# A nanobody against ABC-three component system middle component 6

The target is ABC-three component system middle component 6 from Methanobrevibacter, possibly a single domain of it.

Target sequence: MILPNKFLEEKDSLLYVGALLLDKLDVPSSVSELWNQVNDNKSVNNYERFIITLDMLYVLNLIELKNDKIRRINNDS

Starting nanobody, numbered sequentially along the chain: QVQLQESGGGLVQPGGSLRLSCAASGFTSGIILLRWYRQAPGEEREFVAFISYLDGSTNYADSVKGRFTISRDNGKNTLYLQMNSLKPEDTAVYFCVALTPGFEDSWGQGTQVTVSS

In silico complex, binder last:
């Protein structure tokens, strides 16, 4: 069903939230630290969206977890 | 094409247990994130559980915390949901959901769970 804006919002918001999370990772952060920085953001909305978005970035090889800190993968471009 | 096959649903008495499985196939590098959702009659689909690929942490809807346990077998591309202390409120179709490379959710057919005396 394409009519529900909810489907389009989730898709668009996932990409938007992904970019927002990447922007917050100038300094490596734990999962909890990152959540505390974004939990009042309307686009992030709730913890489930946050963690699913964070995992999206991980499986796309845009972030890594090392020593309990999340960091952007530097492409040295 | 991603294919998701849920199994393990059925009729169970309150307080009983069921174990759901979701077998994922038809992907090369396309299956990113597998999750459990459910839909009760007349309700919207709701999140149930996710196990993080990043750090292995588990995340549950408040309504199922302490009763449900999610796990994953990466060698078999299989997601599990152990459901204990089942209540009539858990009656729903349970769906396995995959986030695919096109950033669209792909839904399984679902497996019916009915908790009734």
């Amino acid at each position: 069903m394409i009519l529900p804006n909810k489907f389009l919002e989730e898709k668009d918001s996932l990409l938007y939230v992904g970019a927002l999370l990447l922007d917050k990772l100038d300094v490596p952060s734990s999962v909890s630290e990152l959540w505390n920085q974004v939990n009042d953001n309307k686009s992030v909305n709730n913890y489930e969206r946050f963690i699913i978005t964070l995992d999206m970035l991980y499986v796309l090889n845009l972030i890594e977890l090392k020593n309990d800190k999340i960091r952007r993968i530097n492409n040295d471009s | 094409q991603v294919q998701l096959q849920e199994s393990g649903g059925g009729l169970v008495q309150p307080g009983g247990s069921l174990r759901l499985s979701c077998a994922a196939s038809g992907f090369t590098s396309g299956i990113i994130l597998l999750r459990w959702y459910r839909q009760a009659p007349g309700e919207e689909r709701e999140f149930v559980a996710f196990i993080s690929y990043l750090d292995g942490s588990t995340n549950y809807a408040d309504s199922v915390k302490g009763r449900f346990t999610i796990s994953r077998d990466n060698g078999k591309n299989t997601l599990y949901l152990q459901m204990n202390s089942l209540k009539p409120e858990d009656t729903a179709v349970y769906f396995c959901v995959a986030l695919t490379p096109g950033f669209e959710d792909s839904w399984g057919q679902g497996t019916q769970v009915t908790v009734s005396s």

All structures and binding effects described here were computed, and none was measured.

## The CDR1 and CDR2 loops

The first variant was I32L + D55T. The binder's I32, in CDR1, lay against target V59, while its D55, in CDR2, only grazed target V31 and L65. Adding the pair was predicted to make binding much weaker. The model could not place the variant reliably, so neither replacement could be singled out. Leucine and isoleucine are isomers, but they branch at different carbons and need not fit the same space.

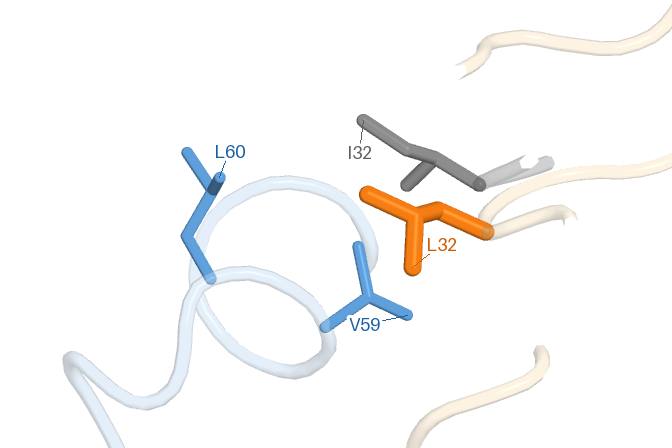
I32L beside target V59 and L60, overlaid on the earlier pose, with the old side chain gray, the new one orange and target residues blue. Throughout, dashed lines are the polar contacts of just the one model drawn; only those that persist from model to model count as bonds in the text.

In I32V + L33R, both replacements fell in CDR1. The binder's I32 touched target V59, and its L33 nestled among target I52, D55, M56 and V59. The predicted call was far worse, and no dependable pose emerged. Arginine might pair with an aspartate, but the cost of burying its charge among three nonpolar neighbors could have outweighed that.

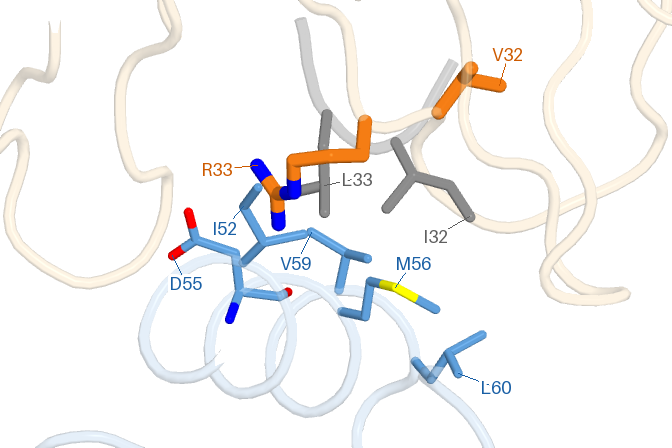
I32V + L33R with target I52, D55, M56, V59 and L60.

L54P + L99A reached into CDR2 and CDR3. The binder's L54 sat among target L54, Y58, L65 and I70, and its backbone hydrogen-bonded to target D55. The binder's L99 met target L14 and M56. Set against the running best, still the starting design, the variant's modelled binding was greatly inferior. Its placement was uncertain. Proline has no backbone NH to donate and alanine has little reach, so either could have removed an anchor.

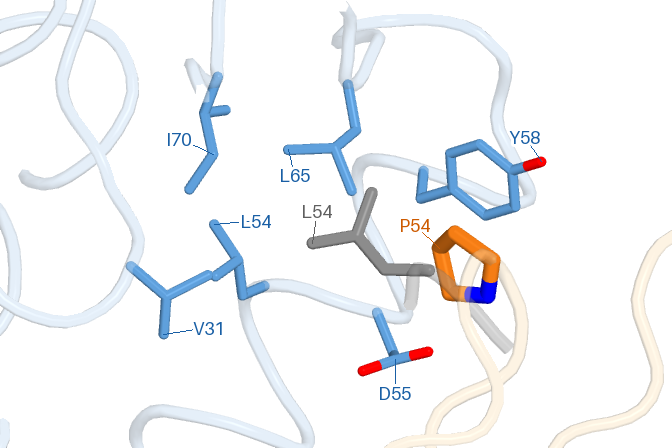
L54P overlaid on the earlier pose, with target L54, D55, Y58, L65 and I70.

L33F + L54F put aromatic rings in place of two binder leucines, one facing target I52, D55, M56 and V59, the other target L54, Y58, L65 and I70. The pair seemed, by prediction, to hurt binding badly, and it yielded no trustworthy pose. Both positions stayed hydrophobic, which suggested a problem of size or shape at one or both.

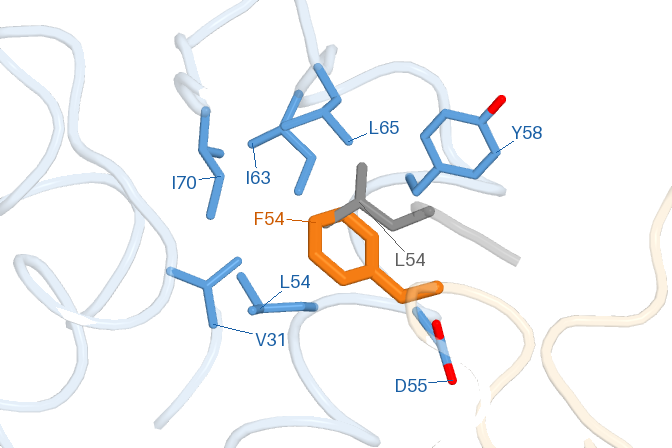
L54F with target V31, L54, Y58, L65 and I70.

L33Q + S52R changed two binder residues that met target D55: L33 rested against it and its nonpolar neighbors, and S52 hydrogen-bonded to it. Affinity was estimated to be far lower than that of the running best, with no clear pose. Glutamine may have been too polar for its surroundings, and arginine too long to stand in for a serine hydroxyl.

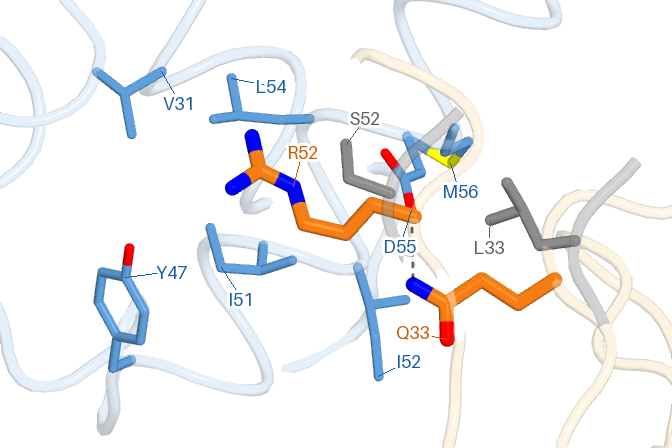
L33Q + S52R with target I51, I52, D55 and M56.

Y53T + L54V shortened adjacent CDR2 side chains. The binder's Y53 leaned on target Y58 and V59, its L54 occupied the hollow by target L65 and I70, and both backbones bonded to target D55. Adding these replacements was expected to make binding much weaker. The model settled on no pose. Both new residues branch close to the backbone, so they may have lost reach while crowding the loop.

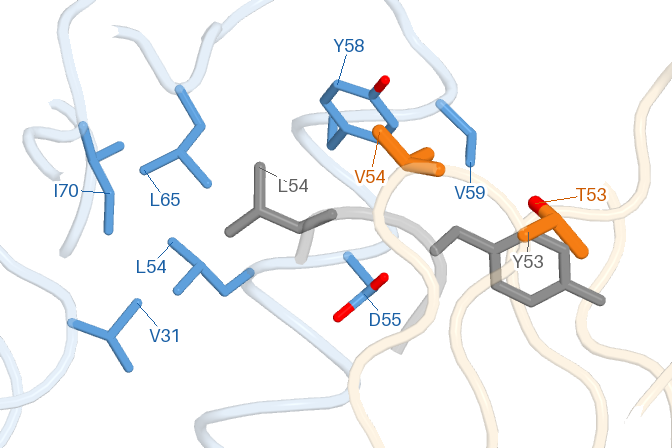
Y53T + L54V overlaid on the earlier pose, with target D55, Y58, V59, L65 and I70.

## The rim and CDR3

N59L + G102Y changed the binder's N59, which touched target Y47 from the end of CDR2, and its G102, a CDR3 residue without a steady partner. The predicted call was better, and both replacements were carried forward. The new L59 met target Y47 and E48, while Y102 made no lasting contact. Elsewhere, binder I31 reached target L60 and binder F103 reached target L14, though binder Y53 left target Y58. Leucine plausibly suited the tyrosine ring and the glutamate's carbon stem, but replacing a flexible glycine might also have steadied CDR3.

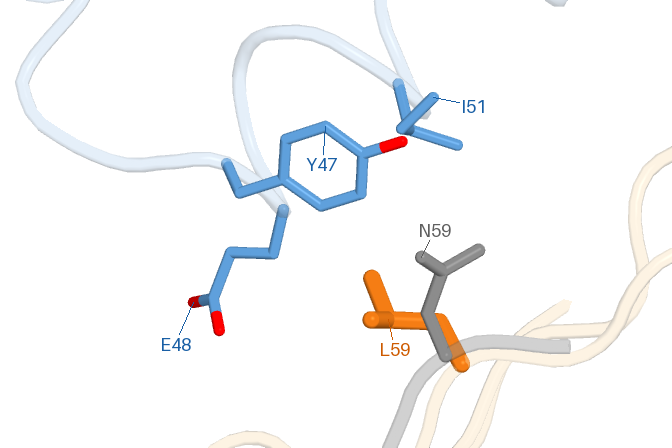
N59L with target Y47, E48 and I51.

P101L + F103I stayed within CDR3. The binder's P101 brushed target M56 and L60, and its F103 covered target L14, L15, M56 and L60. Against the running best, the variant's computed binding was superior, so it became the new running best. L101 only skimmed target L60, and I103 kept target L14, L15 and M56. CDR1 shifted as well: binder I32 now met target M56, V59 and L60, while binder I31 gave up the latter two and binder L33 lost M56. A smaller residue at 103, or a loop freed of proline, may have let the two loops share this nonpolar patch more comfortably.

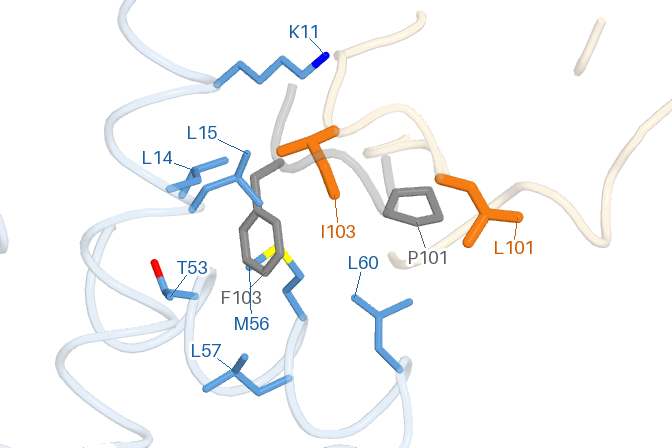
P101L + F103I with target L14, L15, M56 and L60.

## The center of the interface and its neighbors

F50W + L101Q altered the binder's F50, which lay across target I51, I52 and D55, and its L101, in slight contact with target L60. In the model, the pair seemed to hurt binding greatly. W50 kept the same partners and Q101 had no steady one, so the contacts did little to explain so large a drop. The bigger ring may have fitted less well.

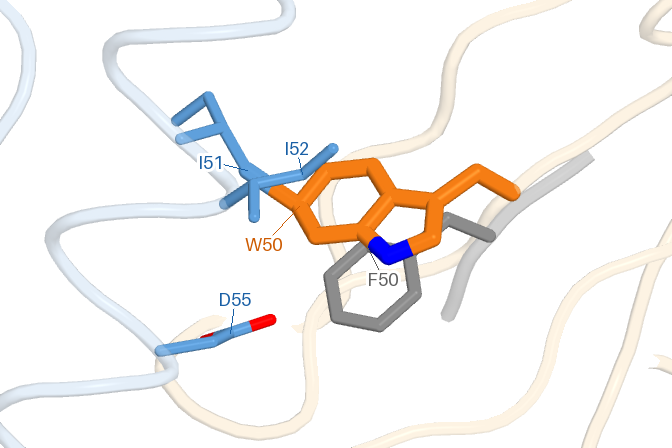
F50W with target I51, I52 and D55.

L54F + D105E returned to the binder leucine beside target L54, Y58, L65 and I70, and changed a CDR3 aspartate with no stable contact. Estimated affinity was far below that of the running best. F54 kept the backbone bond but traded target L54 for V31, and E105 stayed unengaged. Binder Y53 lost its contact with target Y58, and binder R35 gained one with target I52. The ring probably sat poorly in the hollow, although an indirect effect of E105 could not be excluded.

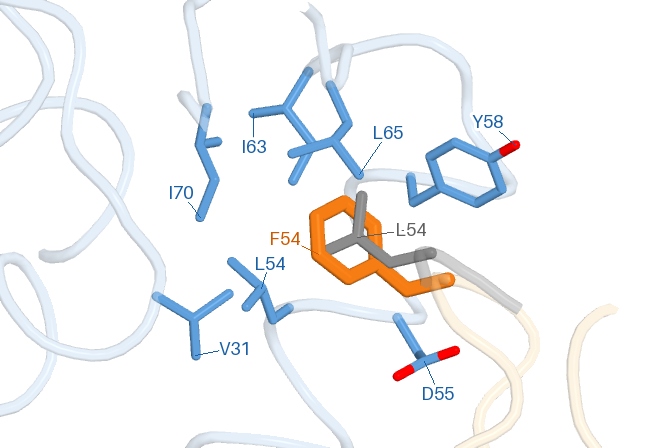
L54F with target V31, L54, D55, Y58, L65 and I70.

Y53W + L54S enlarged the binder ring against target Y58 and V59 and shrank the leucine that reached target L65 and I70. Adding them was predicted to weaken binding sharply, and the variant could not be positioned with confidence. Serine would likely leave the oily hollow unfilled, and tryptophan's own effect remained unknown.

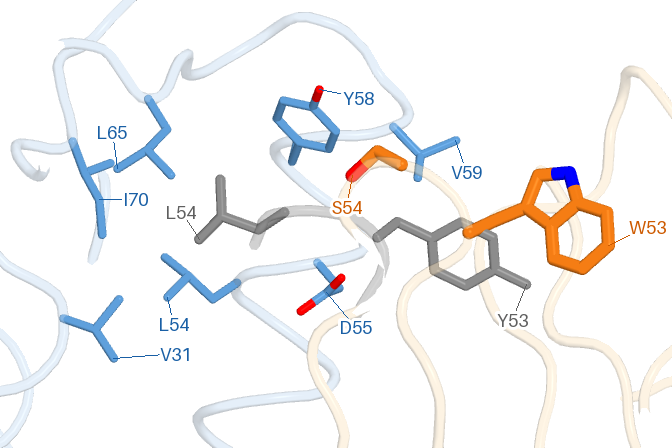
Y53W + L54S overlaid on the earlier pose, with target Y58, V59, L65 and I70.

F50M + L101I replaced the binder ring over target I51, I52 and D55, along with the leucine grazing target L60. The computed call was far worse. M50 held target I51 and I52 but exchanged D55 for E48, and I101 just brushed target V59. Binder I32 swapped target L60 for D55, binder Y53 lost target V59, and binder L99 lost target M56. A flexible methionine may have supported the surrounding contacts less well than a flat ring.

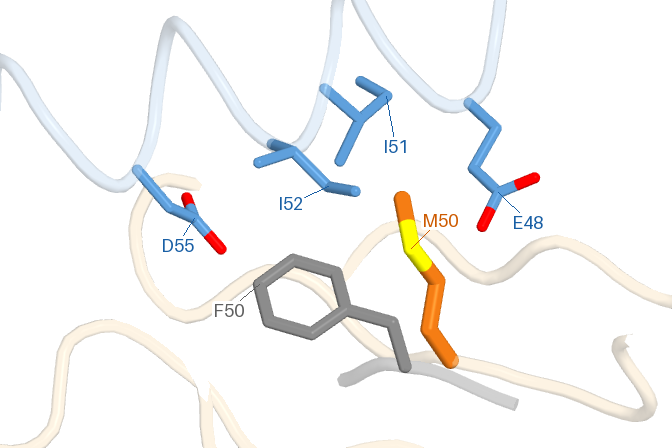
F50M with target E48, I51, I52 and D55.

I32V + L54M changed the binder's contact with target M56, V59 and L60, and the leucine in the hollow beside target Y58. Set against the running best, its predicted binding was about the same, and it was not kept. V32 lost target L60. M54 retained target L54, Y58 and the backbone bond but lost L65 and I70, and binder Y53 slipped off target Y58. Methionine, pliable and close to leucine in size, apparently made a passable substitute. Valine's tolerance here also hinted that L33R had driven the earlier loss with I32V + L33R.

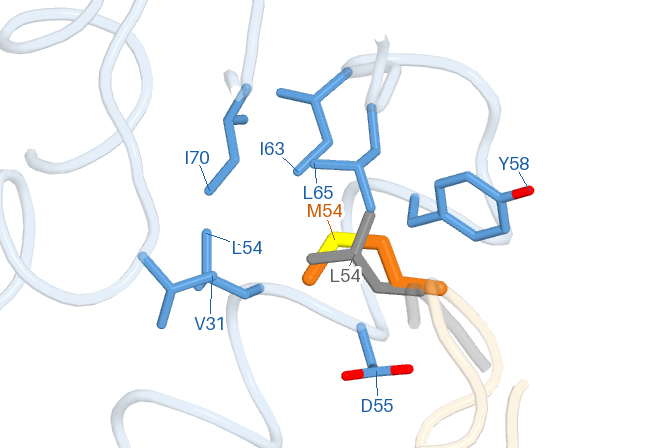
L54M with target L54, D55, Y58, L65 and I70.

L33F + F50W enlarged two binder residues that shared target I52 and D55, with F50 also touching target I51. The pair seemed to damage predicted binding severely, and no convincing pose was found. Two bulkier side chains over the same stretch of helix may have held the binder away from it.

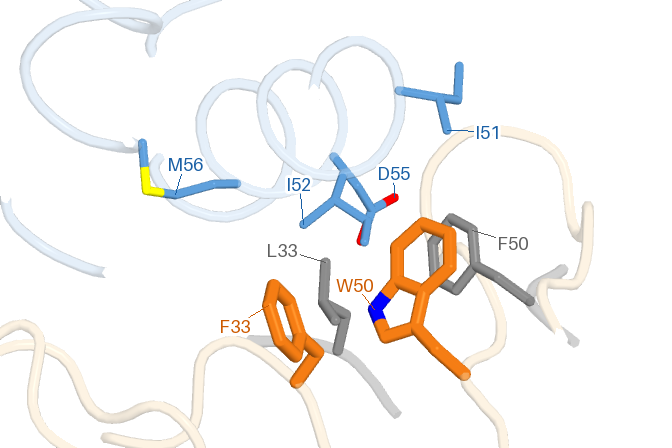
L33F + F50W with target I51, I52, D55 and M56.

F50M + I103Y changed the binder ring over target I51, I52 and D55 and the isoleucine against target L14, L15 and M56. Affinity was estimated to be much lower than that of the running best. M50 again traded target D55 for E48, while Y103 kept target M56 but left both leucines for K11. Binder I32 gained target D55 and ceded target V59 and L60 to binder L101, and the binder's framework Y37 lost its hydrogen bond to target E48. Tyrosine's hydroxyl may have disfavored the leucine patch, but F50M was equally suspect.

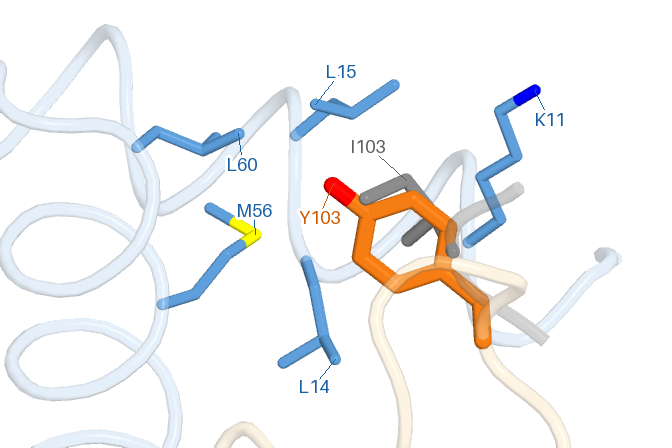
I103Y with target K11, L14, L15, M56 and L60.

I32L + F50W combined the binder positions facing target M56, V59 and L60 and target I51, I52 and D55. Adding both was expected to make binding far weaker. L32 kept only target V59. W50 retained its partners, but binder Y37 and F47 lost target E48, and binder L59 lost target Y47. The larger ring may have pried that edge open, though it was never tested alone.

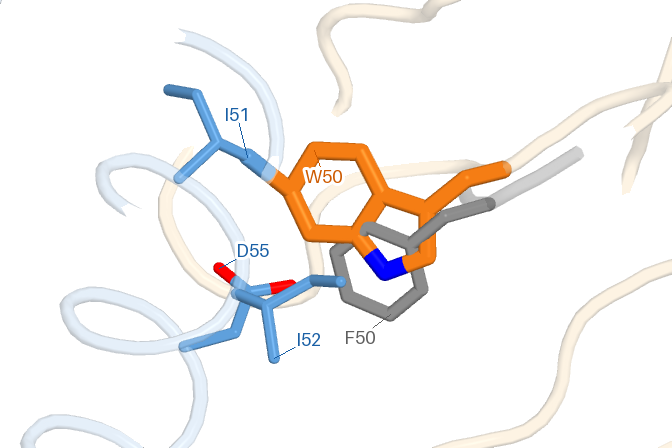
F50W beside target I51, I52 and D55.

## The loop contacts around target D55 and M56

S52I + L54Y changed two binder residues that hydrogen-bonded to target D55, with L54 also filling the hollow by target L65 and I70. The predicted call was far worse, and the pose was unresolved. Isoleucine cannot supply serine's hydroxyl, and tyrosine probably shared phenylalanine's awkward bulk at 54.

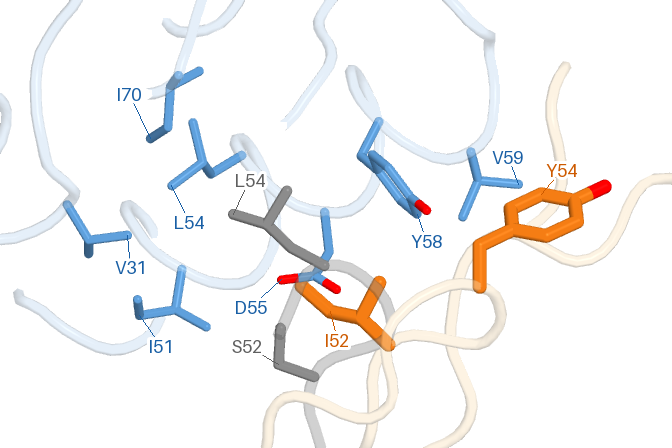
S52I + L54Y overlaid on the earlier pose, with target L54, D55, Y58 and I70.

I32V + L99Y altered two binder residues touching target M56, with I32 also meeting target V59 and L60. Compared with the running best, modelled binding was greatly inferior. The pose shifted: Y99 reached target L14 and M56, but V32 lost steady contact. Binder I31 and L33 took over its partners, while binder I103 lost target L14 and L15 and binder L54 lost target L54. Since I32V had been tolerated alongside L54M, the bulky tyrosine was the likelier cause.

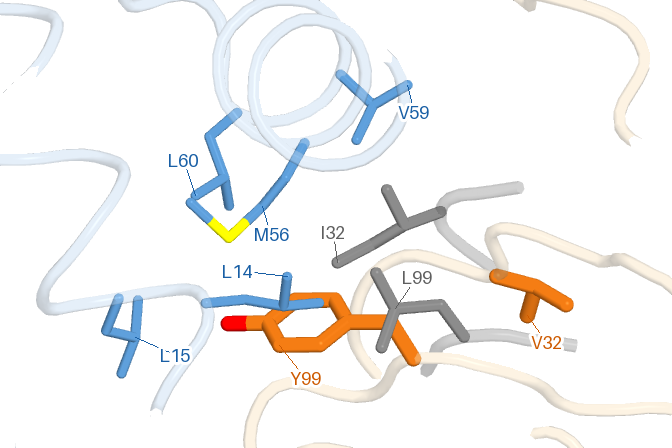
I32V + L99Y with target L14, L15, M56, V59 and L60.

## What the target wants

The best design carried N59L + G102Y + P101L + F103I. It was predicted to bind far better than the starting nanobody, with a confidently modelled interface.

Best design: QVQLQESGGGLVQPGGSLRLSCAASGFTSGIILLRWYRQAPGEEREFVAFISYLDGSTLYADSVKGRFTISRDNGKNTLYLQMNSLKPEDTAVYFCVALTLYIEDSWGQGTQVTVSS

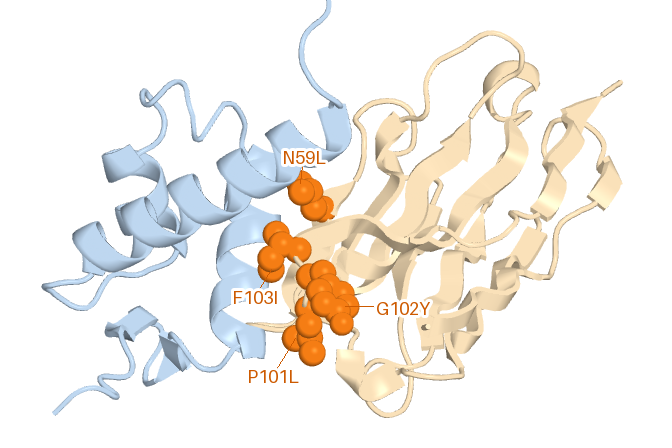
The final complex, with the target pale blue, the binder pale orange and the side chains that differ from the start as orange spheres.

The predictions favored a closely fitted, mostly nonpolar surface around target D55, whose carboxylate was served by the binder's S52 and the backbone at 53 and 54. Around it, they favored leucine at binder 33, phenylalanine at 50 over target I51 and I52, and tyrosine at 53 against target Y58 and V59. Binder 54 suited leucine, with methionine tolerated.

The patch formed by target L14, L15, M56, V59 and L60 suited medium aliphatic side chains, supplied by binder I32, L99 and I103. At the opposite rim, binder L59 met target Y47 and E48, with binder Y37 and F47 also engaging E48. Binder L101 and Y102 made little direct contact, so any benefit from them was probably indirect.

The predictions argued against polar or aromatic residues at binder 33, losing the serine at 52, tryptophan or methionine at 50, rings or short side chains at 54, and tyrosine at 99 or 103. Every variant carried two replacements, so these preferences remained inferences, firmest at 33, 50 and 54, where the pattern recurred with different partners.